The starting design was a nanobody directed at an OmpR/PhoB-type domain-containing protein from Sphingomonadales. Nothing was measured in the laboratory: all structures and effects on binding were predicted by a model.

Target sequence, possibly one domain of the protein: MAQKILSEIEIPLLDQAVAQRGYALVLGRPCAAPDRGVAAILRAWRPGMRIRSTHVPEIAVAGCAAWLTAALDAGAADAVSYPVNPYELAARLDVRVRSHMPGDTRIGDLRIDRVRRTIARAGIPIPLVPREFALLLYLAERHGEFVSRRELLEQVWGLRFDPGTNVVAVHISKLRAKIDRGFAAPMIRGVKGLGYRLDAA

Starting nanobody: QVKLEESGGGLVQAGGSLRLSCAASGRTFSIYVVGWFRQTPGKERELVAAINLGDGSTHYADSVKGRFTISRDNAKSTVYLQMNSLKPEDTAVYYCAANDFSGRRAYWGPGTQVTVSS

A model of the two together, with the target as the first chain:
């Protein structure tokens, strides 16, 4: 199925402009949980509106150029004033879709839902606490590559120096107990001096 | 609802001028942007020019910049397209379209033919 652009506003020629880039335009109001086929949202933006964080980029169409800074400050991935060239707008939408990370990741039989912050192995949901999910996601984004303890401290814990604790190792152990124990193939490998790696099972 | 009607089309020699009018009737107070579009047989419709009725900002296709001017008369609920230095490649059916920014809808007129002879 073609990926969809969900738009709050009917902009003349935008449907054919996004179609040339492989999208289908759908008119409608964004909801809290847009379906998986929606790649981006086009908002009819006015001062005072908030752009809620979603798993897809939201682009603001503002009624005048003076509102563009406010739209970006409110969280829009891009902002344009109307009138706008519909082919330029389609290009902007396409750039934002291509630069956006996928919301659903598969590595072997492991599935990671970034939006819901949930995971499953071999179809079995596995509950993770927020730190365990963040650790797993970081490894998954770099699957097949070793990630050093120092990098995990900096990127997952936000620590710029070594606290002298085993916090990374403790969380790896908890994560292994949840995603490797009880499954045929372990996915998390550790090598002294190299760090940790997530492998497809 | 909003109804749009174009007028002012016709036959003109290359180098000549025409002025198109887009008259709006019905619930026109919510119209925010008006644009002119054109379509040549066998091709997709394209944007020619547009005007924001709120702040007066305009947009022109590269192919018409310096030759065409979009303007408005709010008292008559009418938007004009002044077309100067016309070329045979400007031959097309010209449509106006209006957008109700708050209402999510676009309205189209039925179109008017412009033919530029060499």

Residues are numbered sequentially along each chain, without an antibody numbering scheme. The nanobody's CDR3 lay along the target's loop from Glu8 to Leu13, hydrogen bonding to Glu10. CDR1 and CDR2 met the target around Gly63, Tyr82 and Pro83. The framework took part too, with binder residues Phe37, Glu44, Arg45, Leu47 and Trp108 covering the target's Pro12, Leu13, Gln16 and Pro86. Each design was made from, and compared with, the best one so far, called the parent.

## Design 1: position 104

Leucine was put in place of the binder's Arg104, a CDR3 residue that shared a backbone hydrogen bond with target Glu10 and rested against Glu8 and the like-charged Arg29. Predicted binding was essentially unchanged, and the parent stayed. Leucine kept the backbone bond and touched target Glu8 and Gly28. Removing the neighbouring positive charge apparently brought little net benefit here.

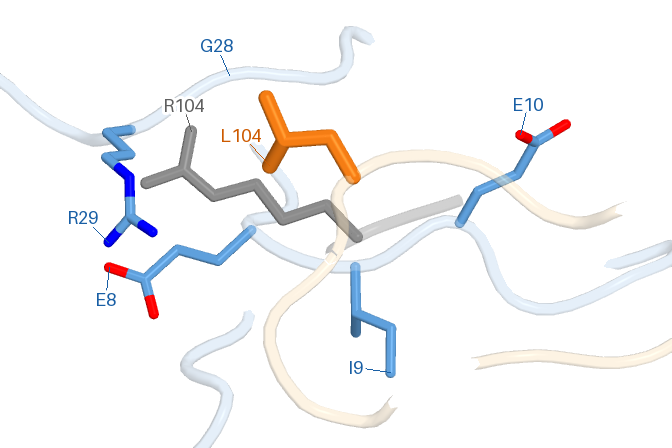
Leucine (orange) in place of Arg104 (gray), with target Glu8, Ile9, Glu10, Gly28 and Arg29 in blue. The close-ups each come from a single predicted structure, whose polar contacts are dashed; only those that persist from model to model count as bonds in the text.

## Design 2: positions 57 and 105

This design had tryptophan in place of Ser57 in CDR2 and tyrosine in place of Arg105 in CDR3. The old residues only grazed target Pro83 and Glu10, respectively. The result was a large predicted loss, and the nanobody could no longer be placed reliably. Either ring may have been too bulky, but their effects could not be separated.

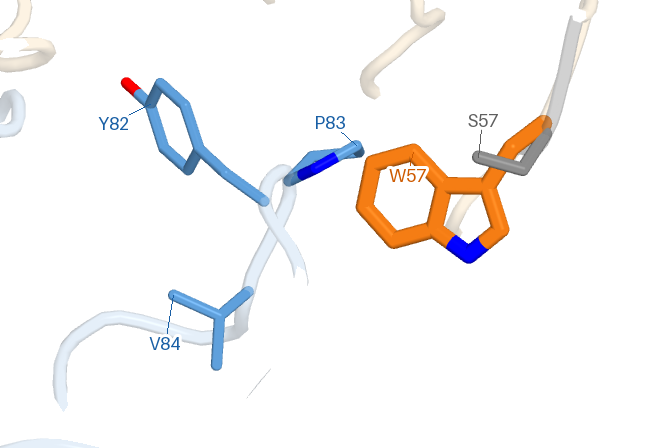
Tryptophan in place of Ser57, overlaid on the parent's pose beside target Tyr82, Pro83 and Val84.

## Design 3: positions 57 and 106

Histidine in place of Ser57, at the fringe of target Pro83, was paired with serine in place of Ala106. That CDR3 alanine sat against target Glu10 and Pro12 and bonded to Glu10 through its backbone. The design ranked lower. Histidine remained peripheral and serine added a hydrogen bond to Glu10, but binder Arg45 lost its backbone bond to target Gln16. A local addition may thus have cost some fit elsewhere, though neither change could be singled out.

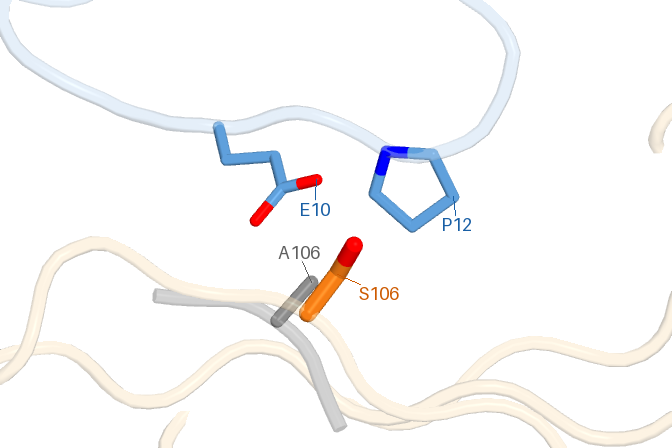
Serine in place of Ala106, with target Glu10 and Pro12.

## Design 4: position 105

Lysine went in place of the binder's Arg105, which only brushed target Glu10. The change was predicted to be neutral and was not kept. Lysine offered the same charge and the same marginal contact, which probably explained the tolerance. Binder Tyr32 lost its hold on target Gly63, at no evident cost.

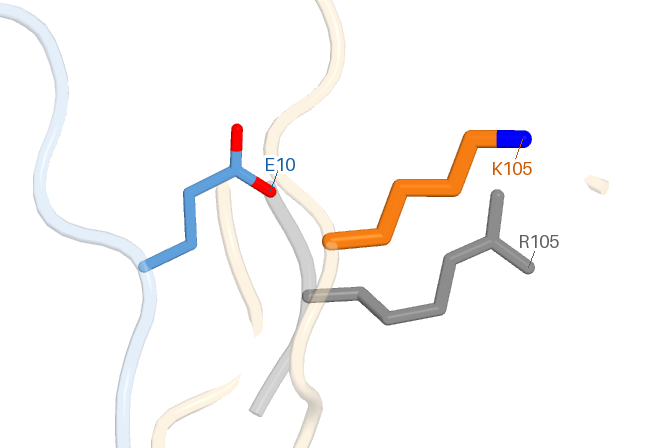
Lysine in place of Arg105, with target Glu10.

## Design 5: position 106

Next came arginine in place of Ala106, whose methyl group lay by target Glu10 and Pro12. Predicted binding was sharply reduced, and the model found no convincing arrangement of the complex. A positive charge near a glutamate can look attractive, but this site probably lacked room for so long a side chain.

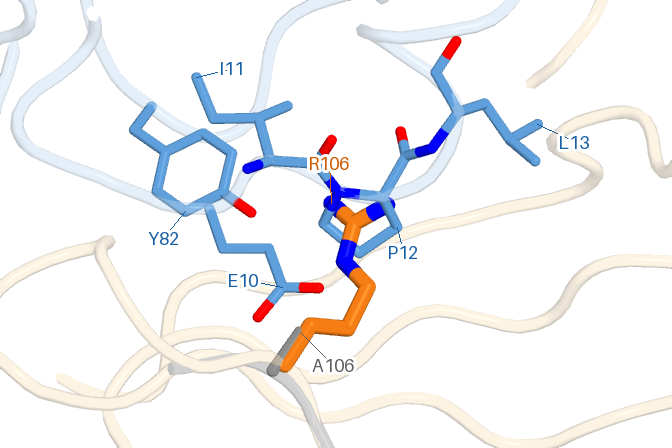
Arginine in place of Ala106, overlaid on the parent's pose with target Glu10 to Leu13 and Tyr82.

## Design 6: position 99

Arginine was tried in place of Asn99, a CDR3 residue that hydrogen bonded to the backbone of target Glu10 and leaned on Tyr82. This was predicted to be strongly deleterious. No dependable pose emerged. The short amide seemed to fit between these two parts of the target in a way that a long, charged side chain could not.

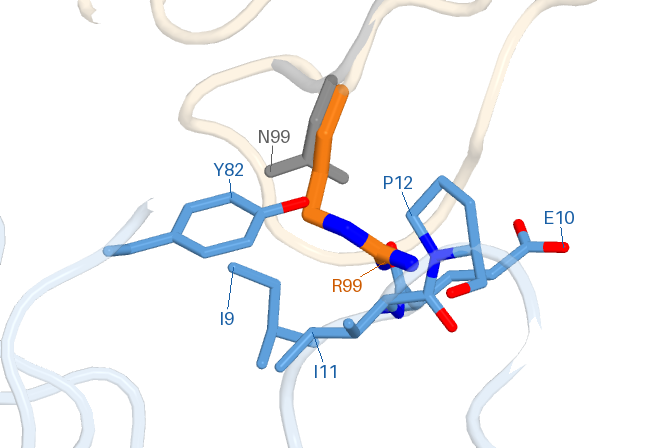
Arginine in place of Asn99, overlaid on the parent's pose with target Ile9 to Pro12 and Tyr82.

## Design 7: position 50

In CDR2, valine stood in place of Ala50, which lay against target Pro83. The design ranked below its parent. Valine touched the same proline, so the contacts offered no explanation, although its extra methyl groups may have crowded a close fit.

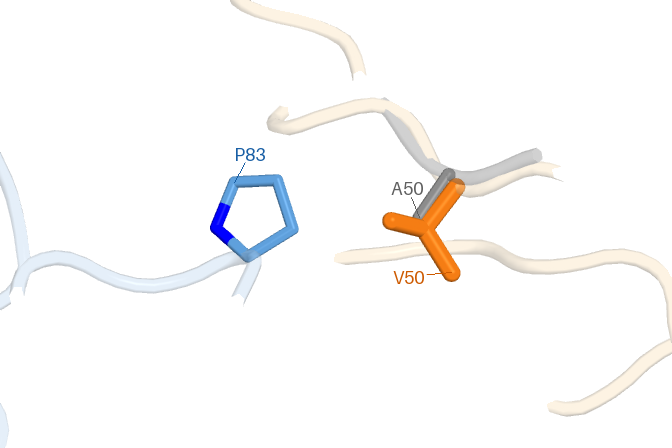
Valine in place of Ala50, with target Pro83.

## Design 8: position 33

Threonine was put in place of Val33, a CDR1 residue resting on target Tyr82 and Pro83. A predicted loss followed, even though those contacts remained. Threonine has nearly the shape of valine but swaps a methyl for a hydroxyl, which probably suited the largely nonpolar rings less well.

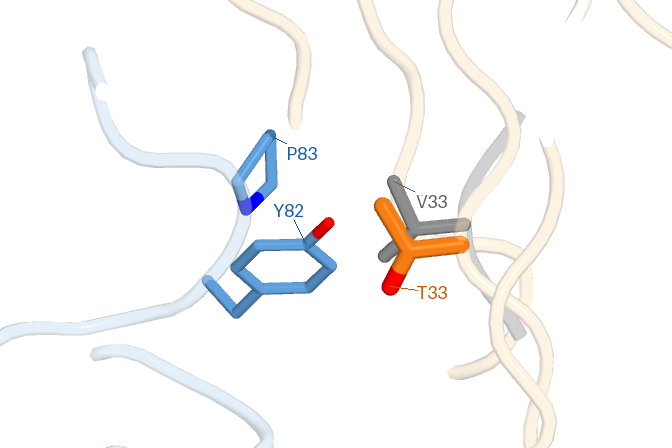
Threonine in place of Val33, with target Tyr82 and Pro83.

## Design 9: position 106

This design carried tyrosine in place of Ala106, the binder residue next to target Glu10 and Pro12. It ranked far lower, with no trustworthy placement on the target. Since an aromatic ring fared as poorly as arginine had, size was the likely common cause.

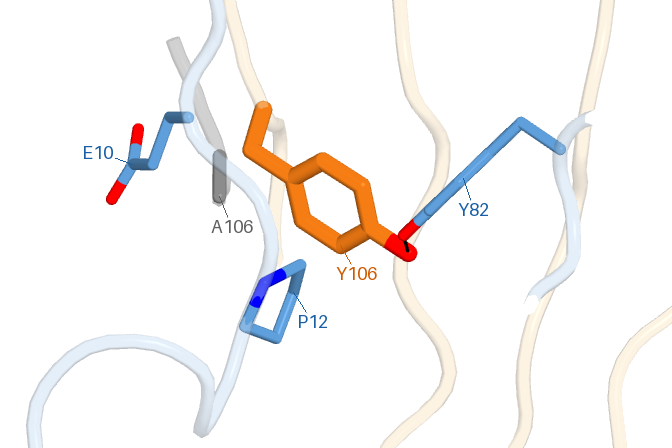
Tyrosine in place of Ala106, with target Glu10, Pro12 and Tyr82.

## Design 10: position 32

Tryptophan went in place of Tyr32, a CDR1 residue that touched target Gly63 and hydrogen bonded to its backbone. Predicted binding was improved, and this design became the parent. Tryptophan gave up the hydrogen bond but reached target Ile9 and Tyr82 as well as Gly63. Nearby, binder His59 took over from Asn52 in packing against target Pro83. The broader ring probably buried enough nonpolar surface to outweigh the lost bond.

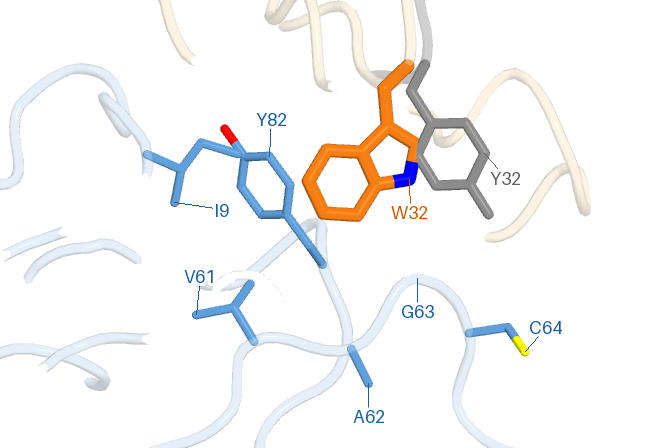
Tryptophan in place of Tyr32, with target Ile9, Val61 to Cys64 and Tyr82.

## Design 11: positions 52 and 101

Arginine in place of Asn52 in CDR2 came with methionine in place of Phe101 in CDR3. In the parent, the asparagine bonded to the backbone of target Gly63 and Tyr82, while the phenylalanine lay on target Ala44 and Arg46. Together the changes were predicted to be neutral, and neither was carried forward.

Arginine preserved the backbone bonds, added one to target Ser81 and packed against Gly63 and Cys64. Methionine, however, scarcely reached Arg46, and binder His59 lost contact with target Pro83. Gains at one site may have offset losses at the others.

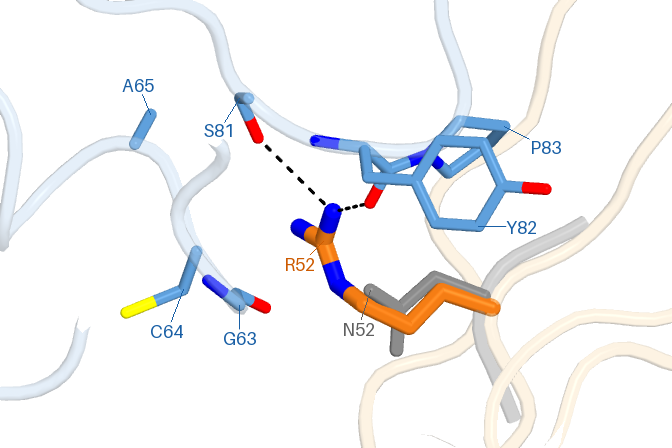
Arginine in place of Asn52, with target Gly63 to Ala65 and Ser81 to Pro83.

## Design 12: position 99

Phenylalanine was tried in place of Asn99, which in this parent hydrogen bonded to target Tyr82 and the Glu10 backbone, besides lying against Tyr82. The predicted loss was large. The ring still touched Tyr82, and binder Arg104 gained contact with target Ile9, but the hydrogen bonds from position 99 were gone. Nonpolar packing apparently could not replace them.

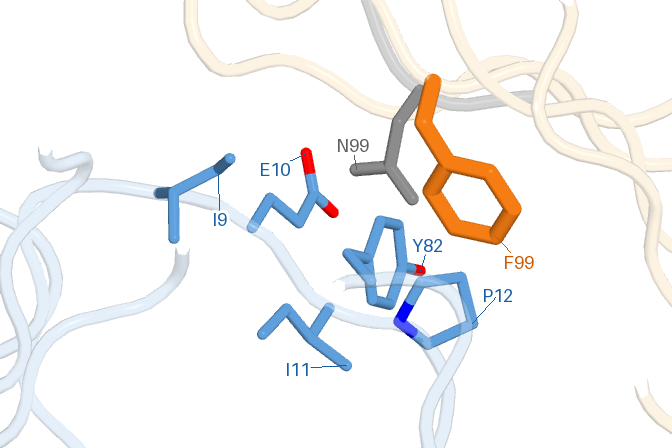
Phenylalanine in place of Asn99, with target Ile9 to Pro12 and Tyr82.

## Design 13: position 52

Aspartate was put in place of Asn52, the binder's link to the backbone of target Gly63 and Tyr82. Predicted binding was greatly reduced, and the pose became uncertain. Asparagine and arginine can both donate hydrogen bonds to backbone carbonyls. Aspartate's charged side chain cannot, and those oxygens would probably repel it.

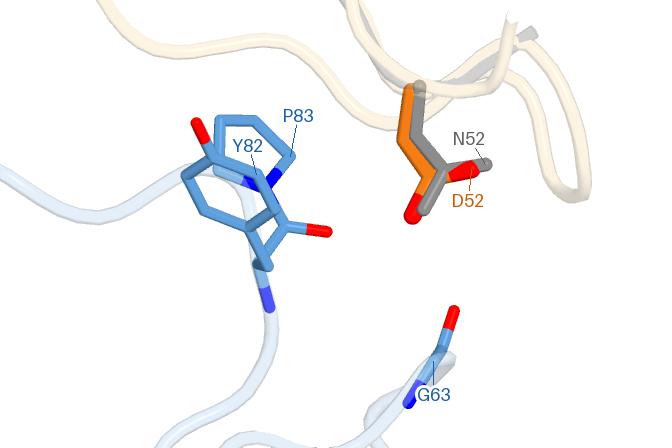
Aspartate in place of Asn52, overlaid on the parent's pose with target Gly63, Tyr82 and Pro83.

## Design 14: positions 51 and 99

This design combined valine in place of Ile51, a CDR2 residue that hardly met target Pro83, with aspartate in place of Asn99, the partner of target Glu10 and Tyr82. It ranked far below the parent and gave no reliable complex. A negative charge beside Glu10, with the loss of an amide donor, was a plausible cause, but neither change was tested alone.

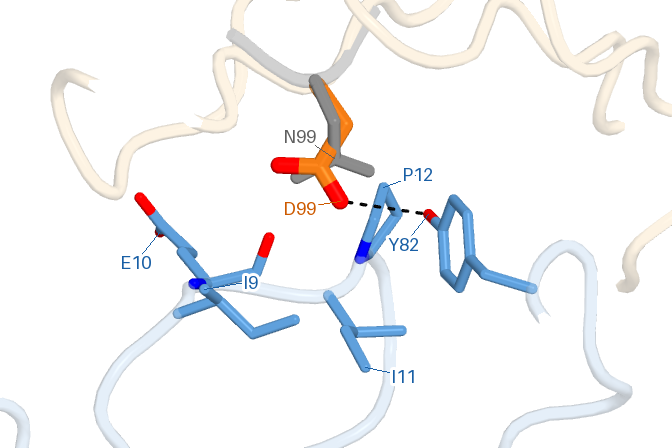
Aspartate in place of Asn99, with target Ile9 to Pro12 and Tyr82.

## Design 15: positions 55 and 104

Serine in place of Asp55 accompanied leucine in place of Arg104. The CDR2 aspartate skimmed target Gly63 and Cys64, while the arginine touched target Glu8, shared a backbone bond with Glu10 and sat near Arg29. The pair brought a predicted gain, and both changes joined Trp32 in the new parent.

Serine stayed at the margin, and leucine kept the Glu8 contact and backbone bond without facing Arg29 with a like charge. That relief may have helped, yet leucine alone had been neutral in the starting design. The gain could have come from serine, from the combination, or from leucine acting differently alongside Trp32.

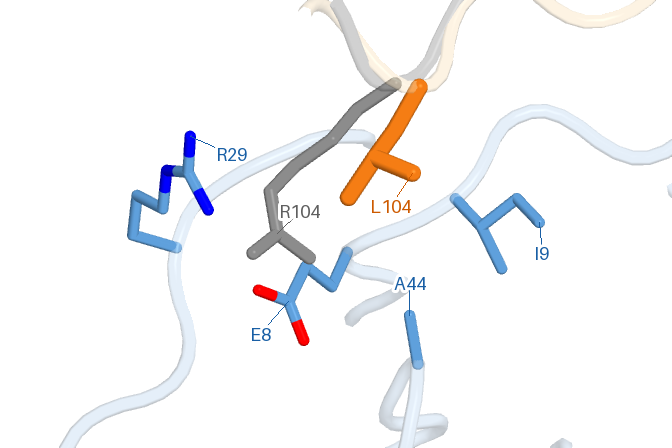
Leucine in place of Arg104, with target Glu8, Ile9, Arg29 and Ala44.

## Design 16: position 59

Tyrosine went in place of His59, a CDR2 residue lying against target Pro83. The change was predicted to be beneficial and was kept. Tyrosine maintained that contact and extended to target Asn85, both touching it and hydrogen bonding to it. Binder Arg105 also gained a bond to the backbone of target Glu8. The longer, hydroxyl-tipped side chain probably helped by reaching a partner that histidine had missed.

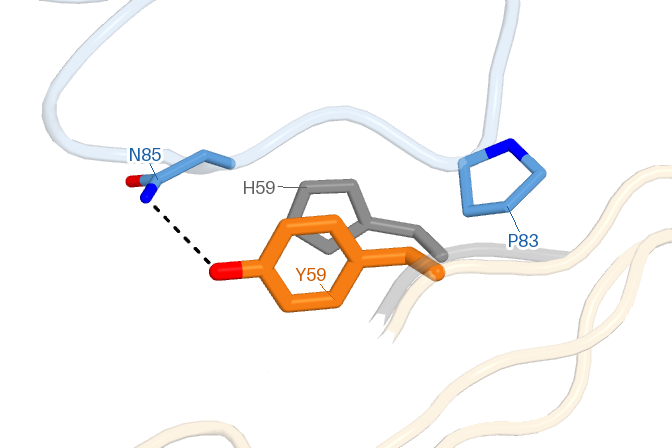
Tyrosine in place of His59, with target Pro83 and Asn85.

## The resulting nanobody

Design 16 was the best overall, ranking far higher than the start, with a confidently predicted interface. It carried tryptophan in place of Tyr32, serine in place of Asp55, tyrosine in place of His59 and leucine in place of Arg104.

Final sequence: QVKLEESGGGLVQAGGSLRLSCAASGRTFSIWVVGWFRQTPGKERELVAAINLGSGSTYYADSVKGRFTISRDNAKSTVYLQMNSLKPEDTAVYYCAANDFSGLRAYWGPGTQVTVSS

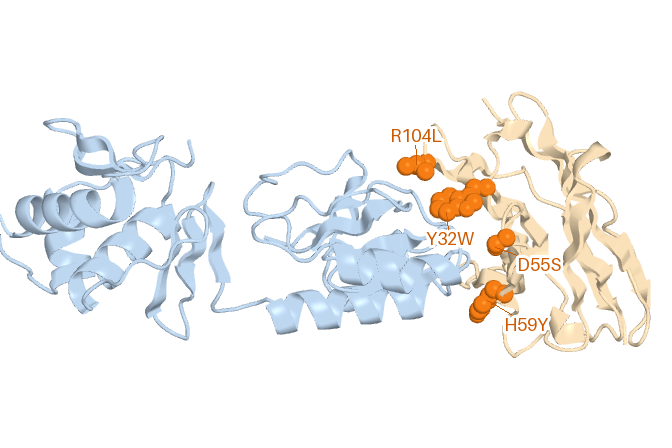
The whole final complex, with the target in pale blue, the binder in pale orange and the side chains that differ from the start as orange spheres.

## What the predictions favored

Against this target, the predictions favored large aromatic side chains where they could reach more surface: tryptophan at binder position 32, across target Ile9, Gly63 and Tyr82, and tyrosine at 59, against Pro83 and Asn85. The target's exposed backbone called for hydrogen bond donors. Asparagine was preferred at binder position 99 and also served at 52, where arginine was tolerated in a paired change. Small nonpolar residues suited the close contacts, with valine at 33 by target Tyr82, alanine at 50 by Pro83 and alanine at 106 by Glu10 and Pro12.

Leucine at 104 and serine at 55 were favored as a pair. The backbone bonds from binder positions 104 and 106 to target Glu10 persisted in the final design, as did the framework patch over Pro12, Leu13, Gln16 and Pro86, although that patch was never varied. The predictions argued against bulk at 106, against arginine or phenylalanine at 99, against aspartate at 52 and probably at 99, and against even modest added size at 50 or polarity at 33.